# Designing a nanobody against ribosomal RNA small subunit methyltransferase G

This site asks a binder to cover hydrophobic and aromatic side chains while also satisfying the histidines, lysines and backbone groups among them. Burying the first kind is useful, but stripping water from the second costs energy unless the binder supplies a partner. The target is ribosomal RNA small subunit methyltransferase G from Pseudomonadota, and the binder is a nanobody.

Target sequence: MSNTENTLFEQGLQQGLQDLGLQLSSSQIAQLCQYAGLISKWNKVYNLTALRAQESILSHHLLDCLAVIAPLRNWAKEQGIQAPTILDVGSGAGLPGLVIAICQPDWQIHTIDTVGKKTAFMQQAAAQLQLKNTAVHHARVEELAKSIAQRFDLITSRAFSSLSDFLSLTTALLAPAGIWMAMKGKAPTPAEVAELEDLASGFHVKQVQALAVPQVQAERCLVWIEAKAP

Starting nanobody: QVQLVETGGGLVQAGGSLRLSCAASGNISDDDIMGWFRQAPGKQRELVAAIYYDGVAEYADSVKGRFTISRDNTKGSVYLQMNSLKPEDTAVYYCAALIGLFFPDDDDYWGRGTQVTVSS

Structure prediction before any mutation:
Amino acid sequence: MSNTENTLFEQGLQQGLQDLGLQLSSSQIAQLCQYAGLISKWNKVYNLTALRAQESILSHHLLDCLAVIAPLRNWAKEQGIQAPTILDVGSGAGLPGLVIAICQPDWQIHTIDTVGKKTAFMQQAAAQLQLKNTAVHHARVEELAKSIAQRFDLITSRAFSSLSDFLSLTTALLAPAGIWMAMKGKAPTPAEVAELEDLASGFHVKQVQALAVPQVQAERCLVWIEAKAP
Amino acid sequence: QVQLVETGGGLVQAGGSLRLSCAASGNISDDDIMGWFRQAPGKQRELVAAIYYDGVAEYADSVKGRFTISRDNTKGSVYLQMNSLKPEDTAVYYCAALIGLFFPDDDDYWGRGTQVTVSS
Repeated sequence: MSNTENTLFEQGLQQGLQDLGLQLSSSQIAQLCQYAGLISKWNKVYNLTALRAQESILSHHLLDCLAVIAPLRNWAKEQGIQAPTILDVGSGAGLPGLVIAICQPDWQIHTIDTVGKKTAFMQQAAAQLQLKNTAVHHARVEELAKSIAQRFDLITSRAFSSLSDFLSLTTALLAPAGIWMAMKGKAPTPAEVAELEDLASGFHVKQVQALAVPQVQAERCLVWIEAKAP
Repeated sequence: QVQLVETGGGLVQAGGSLRLSCAASGNISDDDIMGWFRQAPGKQRELVAAIYYDGVAEYADSVKGRFTISRDNTKGSVYLQMNSLKPEDTAVYYCAALIGLFFPDDDDYWGRGTQVTVSS
């Protein structure tokens, strides 16, 4: 990115952080700017020269992910968890996982994706950003559940084809009293909620939380899901 | 399984117009970036235009000002209005649903393509 593009991006980021009421250190802001630059560089490697989307990277991806930080902080505080362990499924370039890792350096963030090129990018990004609180998995979630002992206080995703599949495939990875936080555009309908709660695996939608994402003119929400009590 | 089906291709004289349509079936996330790519014989597939859920659009420099992408989220459809067509626009045009902001790859959803041929 040019010096002018970097300046405009950082100004837009700082305005978005202000609109979210989110205070980050100067080093965290620098990490977010560097991360956006790595995404842009990766796009160039794939000859995506038509995408001049620094503004779209900021609004539709970075600010979208930053909008979950206050909800996550509130959840951890209400649960009394000082340093939760979080799994981001289908993380792609690490969204939201690496953004959470930047914003919460004392939390442990795992990301998983089945696509090797995407996990290679996430590993490179974590190294260049000097993140010490991340683990990147190139695996299917079913395989991860069998290969590690870690269970997660929270499981999130921004990239799933169906909510029921996301929940069913990740249940074995959830810690006792753990929770899912699914990132969605439109809230699920009452019929979709009812269908989800009728599944044999036992899910309960605890809350549908509306989000306002700066510079994005679309409905965004978080769906908080628990396992049903026996 | 997601399927994308393109329609609206064909043969057109230089300076003419075509409108491509793409219908999606299956469970596409509201957050997916939709787009049009094209591939001429012997060339790499290239991005033509992309559009976010909220209507923010981006274009290749070669088509900017001539092509317009649009999206109907209620139908799960994406469209490409192609005006002032040039012989250089001759290609197979593919509809795609891209996961997140990122790089198209084989794991994204792709249509089978529709031929556009612009004669001089």

All structures and outcomes here are model predictions, with no experimental test behind them. Numbering is sequential along each chain, without an antibody scheme. Each variant is built on and compared with the working design, the best one so far.

## 1. D31E, Y59F and D107Y

In the binder, D31 of CDR1 forms a salt bridge with target R220, Y59 of CDR2 has no stable contact, and D107 of CDR3 grazes target V115.

The combination is predicted to impair binding and is dropped. No reliable pose emerges, so the contacts cannot show which substitution is responsible.

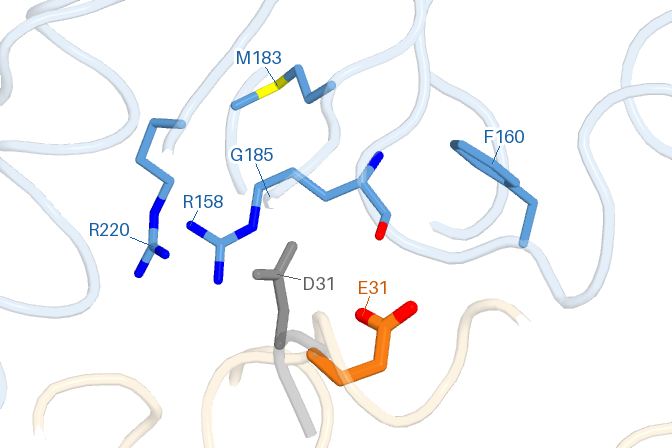
D31E near target F160, G185 and R220, with the old side chain in gray, the new one in orange and target residues in blue. In every panel, a dashed line is a polar contact in that particular model; the discussion ignores those that don't recur across predictions.

## 2. D54S and Y59F

Binder D54, in CDR2, lies against target H60 and hydrogen bonds to it. Y59 is again a bystander.

Predicted binding is about the same, and the working design stays. S54 keeps the interactions with H60, although framework L47 loses touch with target A50. A small, neutral polar group seems adequate here.

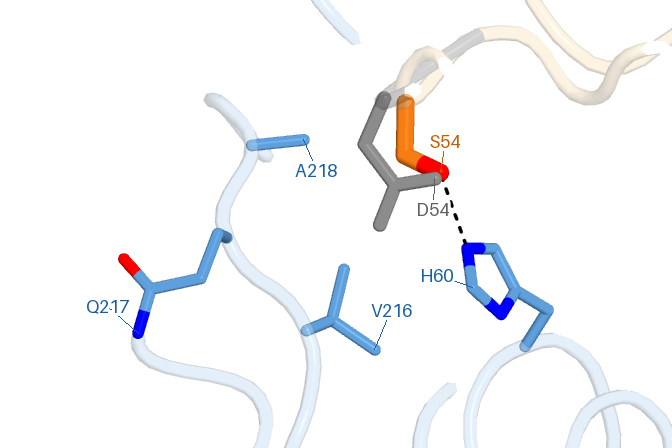
D54S beside target H60, Q217 and A218.

## 3. Y52K and D105L

The binder's Y52, in CDR2, rests on target S56 and H60, while its D105, in CDR3, pairs with target K118.

The calculation disfavors this variant, which has no dependable pose and is discarded. A flexible cation may be a poor replacement for a ring beside histidines, but the substitutions cannot be separated.

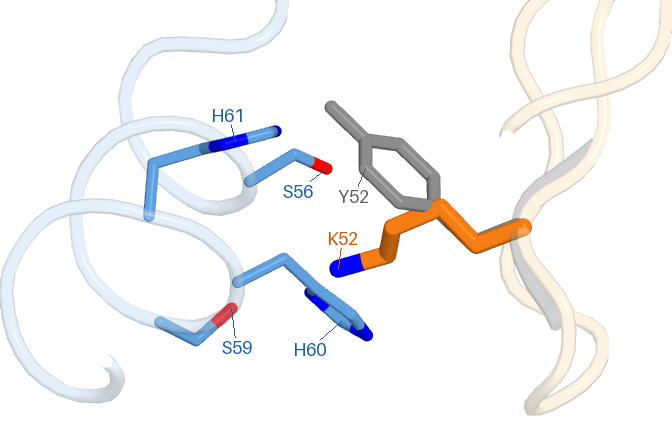
Y52K laid onto the earlier design's pose, near target S56, H60 and H61.

## 4. E58M and I99K

Binder E58, in CDR2, touches target L51 and A53 and hydrogen bonds to S56. In CDR3, I99 just brushes target A159.

Together these are predicted to stabilize the complex, and both enter the working design. M58 lies on target A53 and S56, K99 lightly touches A159 and S161, and binder D54 gains contacts with target Q217 and A218, though some packing is lost elsewhere. Methionine may help by sparing the cost of partly burying a carboxylate, but neither substitution can claim the gain alone.

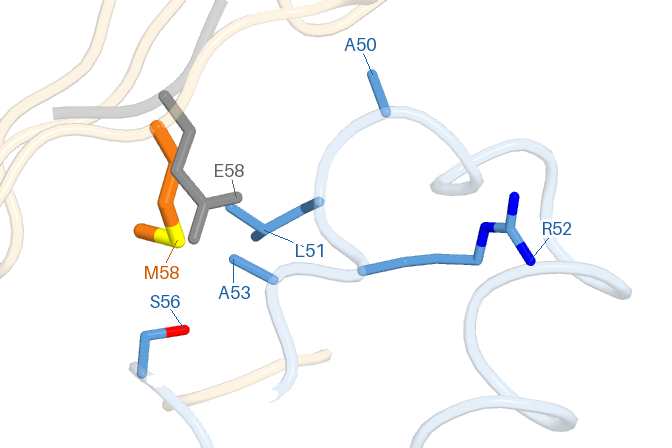
E58M beside target L51, A53 and S56.

## 5. D105G

This substitution removes the binder side chain that forms a salt bridge with target K118.

It is predicted to improve binding and is kept. G105 makes no lasting contact, but binder K99 now packs against target A159, F103 against F121, and D107 against V115. Glycine probably lets CDR3 settle in a way that outweighs the lost ion pair.

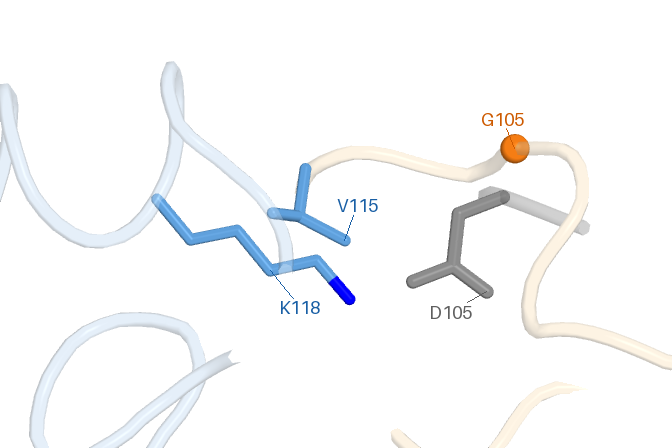
D105G near target V115 and K118.

## 6. Y52R and F102N

Binder Y52 now contacts target S56, H60 and H61, with a hydrogen bond to H61. F102, in CDR3, sits among target I39, N43, I57 and H61.

The pair is strongly disfavored by the calculation and is set aside. No trustworthy pose remains. Replacing well-packed rings with polar groups is a plausible cause, though their shares are unknown.

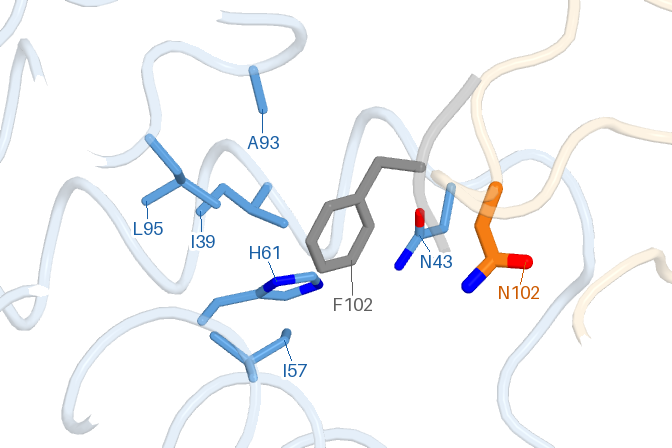
F102N among target I39, N43, I57 and H61.

## 7. M58L and G100D

Binder M58 lies against target L48 and S56, and G100 in CDR3 has no persistent contact.

The calculation favors this variant, which becomes the working design. L58 adds target R52 to its neighbors, and D100 hydrogen bonds to the backbone of target A93. Either gain could offset the packing lost at target A159 and V115.

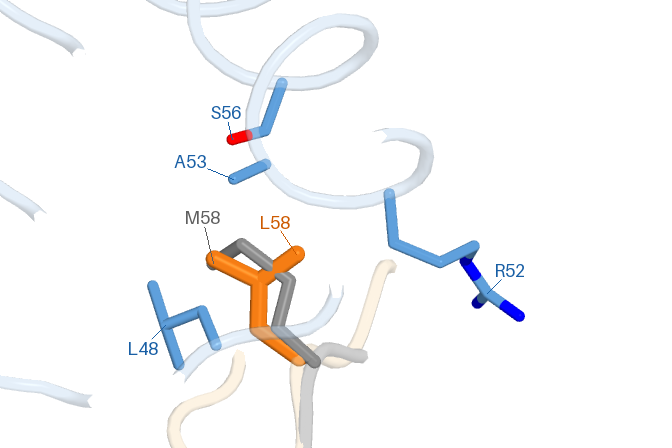
M58L beside target L48, R52 and S56.

## 8. D30S and F103S

In CDR1, binder D30 touches target K186 and hydrogen bonds to its backbone. F103 spans target W42, A93, K117, K118 and F121.

This variant is predicted to destabilize the complex greatly and is rejected. S30 keeps the hydrogen bond but not the packing, while S103 reaches only target W42 and K118. The emptied space at 103 is the likelier cause, although it is not isolated.

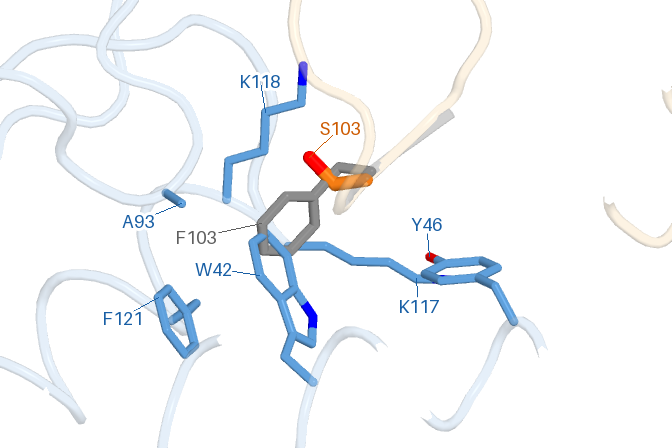
F103S near target W42, A93, K117, K118 and F121.

## 9. Y59F and F102L

Binder Y59 now skims target N47, L48 and T49, and F102 still contacts target I39, N43, I57 and H61.

The changes are predicted to impair binding, so neither is kept. F59 has no stable contact, L102 retains only target I39, and binder Y52 stops packing on H61. Since Y59F was tolerated in variant 2, suspicion falls on leucine being too small for this pocket.

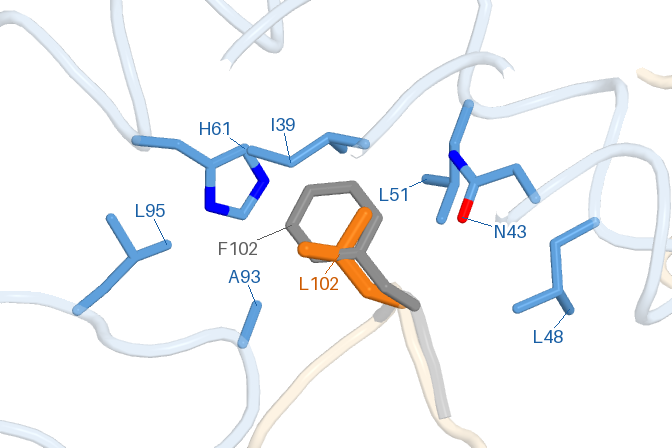
F102L near target I39, N43 and H61.

## 10. Y53V, L101F and D107E

Binder Y53, in CDR2, grazes target A218. In CDR3, L101 only brushes target Y46 and H61, while D107 now pairs with target K118.

The set is predicted to stabilize the complex and is carried forward. F101 packs against target Y46, L48 and H61, and its backbone hydrogen bonds to Y46. V53 remains peripheral and E107 keeps the salt bridge. Binder D100 trades target A93 for an ion pair with K118, and F102 reaches target L95. Better filling at 101 is a reasonable explanation, but the credit is shared.

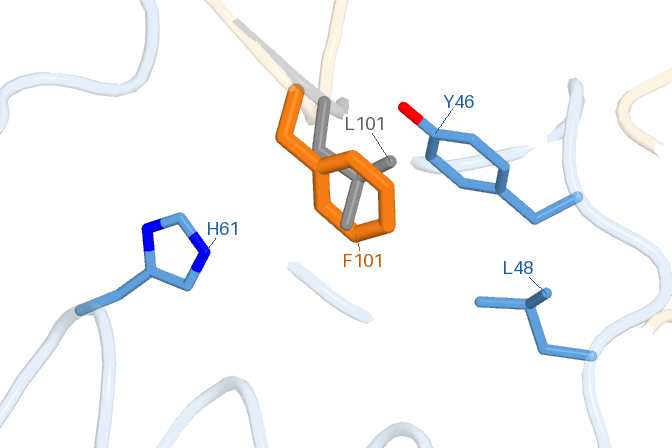
L101F among target Y46, L48 and H61.

## 11. E107Y

Binder E107, which forms a salt bridge with target K118, becomes an uncharged aromatic.

The calculation disfavors it, and glutamate stays. Y107 rests on target V115, which apparently does not repay the lost charge pairing.

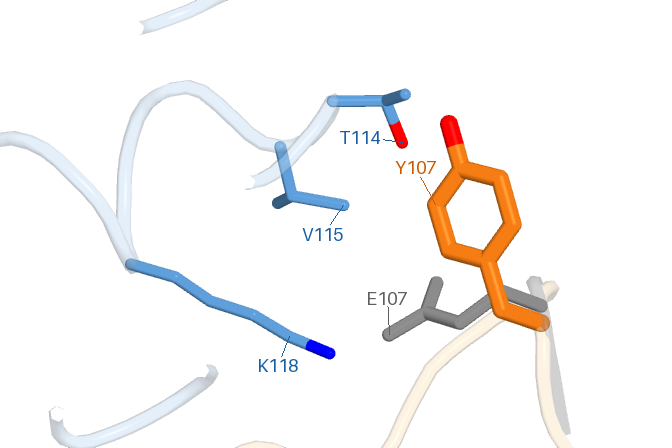
E107Y near target V115 and K118.

## 12. F101L and F103I

Binder F101 covers target Y46, L48 and H61, and F103 covers target A93, K117, K118 and F121.

Going aliphatic at both is predicted to impair binding severely, so the rings stay. L101 makes only glancing contact. I103 touches target W42 and K118, with a backbone hydrogen bond to the latter, but misses F121. Binder D100 and F102 also lose some packing. Hydrophobicity alone seems insufficient without the breadth of a ring.

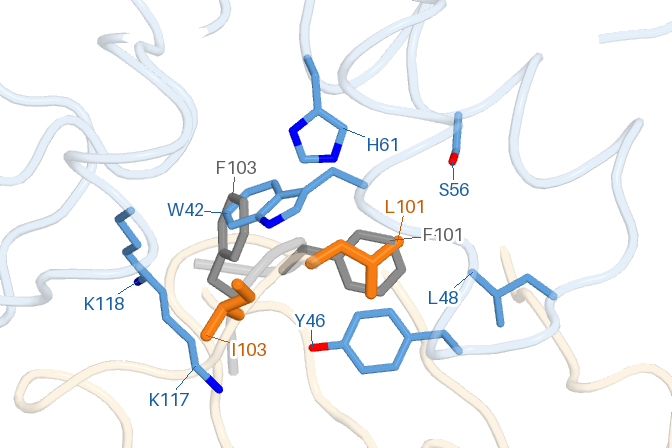
F103I and F101L near target W42, Y46, L48, H61 and K118.

## 13. D54M, L58Y and F101Y

Binder D54 hydrogen bonds to target H60 and the Q217 backbone. L58 lies on target L48, R52 and S56, and F101 on Y46, L48 and H61.

The calculation strongly disfavors this set, and it is dropped. No convincing pose is found, so lost hydrogen bonding and crowding by the tyrosines remain guesses.

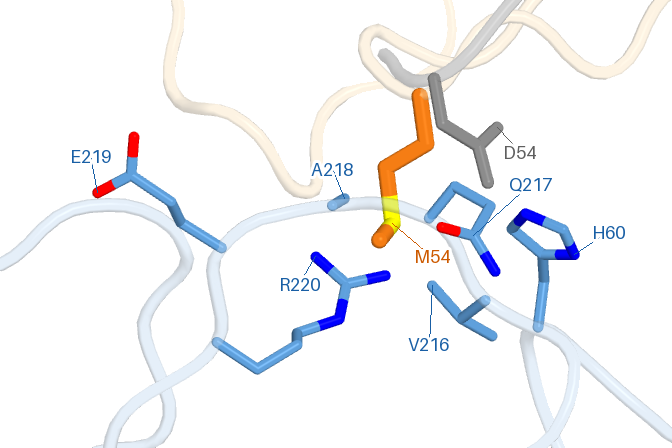
D54M laid onto the earlier design's pose, near target H60, Q217 and A218.

## 14. F102Y and E107I

Binder F102 is surrounded by target I39, I57, H61, A93 and L95, and E107 pairs with target K118.

A large destabilization is predicted, and the working design is unchanged. Y102 gains a hydrogen bond to target H61 and contact with N43 but leaves A93 and L95, while I107 holds no contact. The lost salt bridge probably contributes, as in variant 11, and the hydroxyl may suit this pocket poorly.

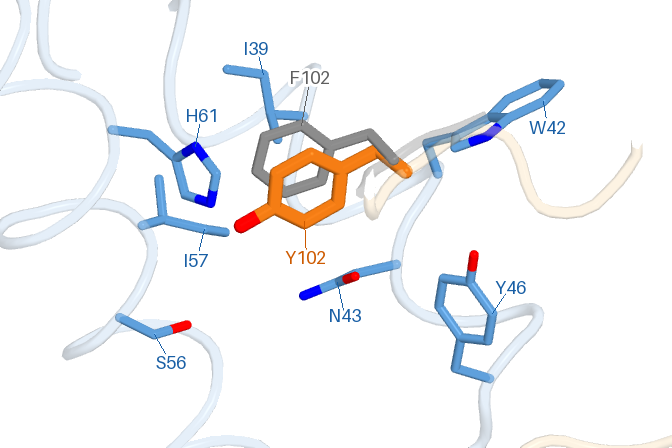
F102Y among target I39, N43, I57 and H61.

## 15. Y52L

Binder Y52 packs against target S56, H60 and H61 and hydrogen bonds to S56 and H61.

This substitution alone is predicted to impair binding sharply and is not kept. L52 touches target I57 and H60, and the pose shifts. Binder D54 stops packing on H60, and L58 slides from target R52 and S56 to A53 and I57. Tyrosine's ring and hydroxyl together probably hold CDR2 in register.

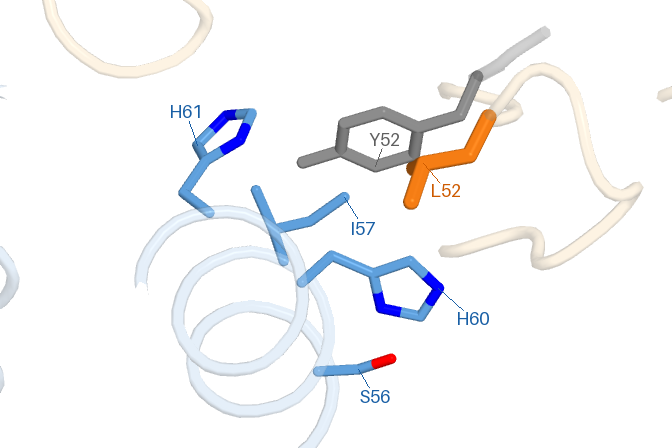
Y52L near target S56, I57, H60 and H61.

## What this target wants

The best design is variant 10, which carries Y53V, E58L, I99K, G100D, L101F, D105G and D107E. It has a confidently modelled interface and is predicted to bind far better than the start.

Final nanobody: QVQLVETGGGLVQAGGSLRLSCAASGNISDDDIMGWFRQAPGKQRELVAAIYVDGVALYADSVKGRFTISRDNTKGSVYLQMNSLKPEDTAVYYCAALKDFFFPGDEDYWGRGTQVTVSS

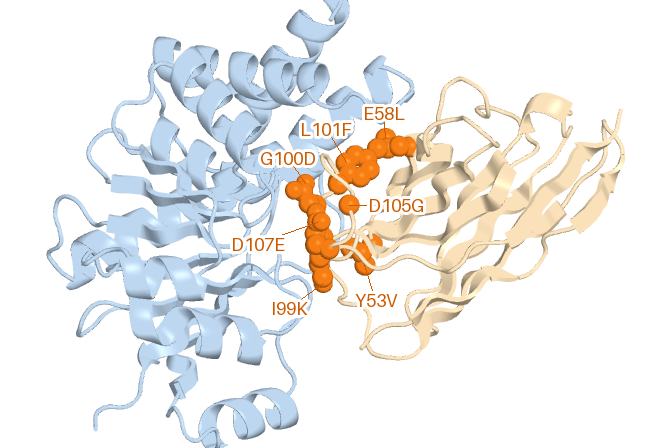
The whole final complex, with the target in pale blue, the binder in pale orange and the side chains that differ from the start as orange spheres.

The predictions favor a run of phenylalanines in CDR3: binder F101 against target Y46 and L48, F102 in the pocket of I39, I57 and L95, and F103 against K118 and F121. This evidence comes from combined substitutions. Single substitutions support tyrosine at binder 52 for target S56 and H61, an acid at 107 for K118, and glycine over aspartate at 105.

Around that core, the favored design has a small polar residue at binder 54 for target H60, leucine at 58 against L48, D100 beside K118, and D31 paired with R220. The calculations argue against shrinking the aromatic residues, making them polar or charged, and trading the acid at 107 for a hydrophobic side chain.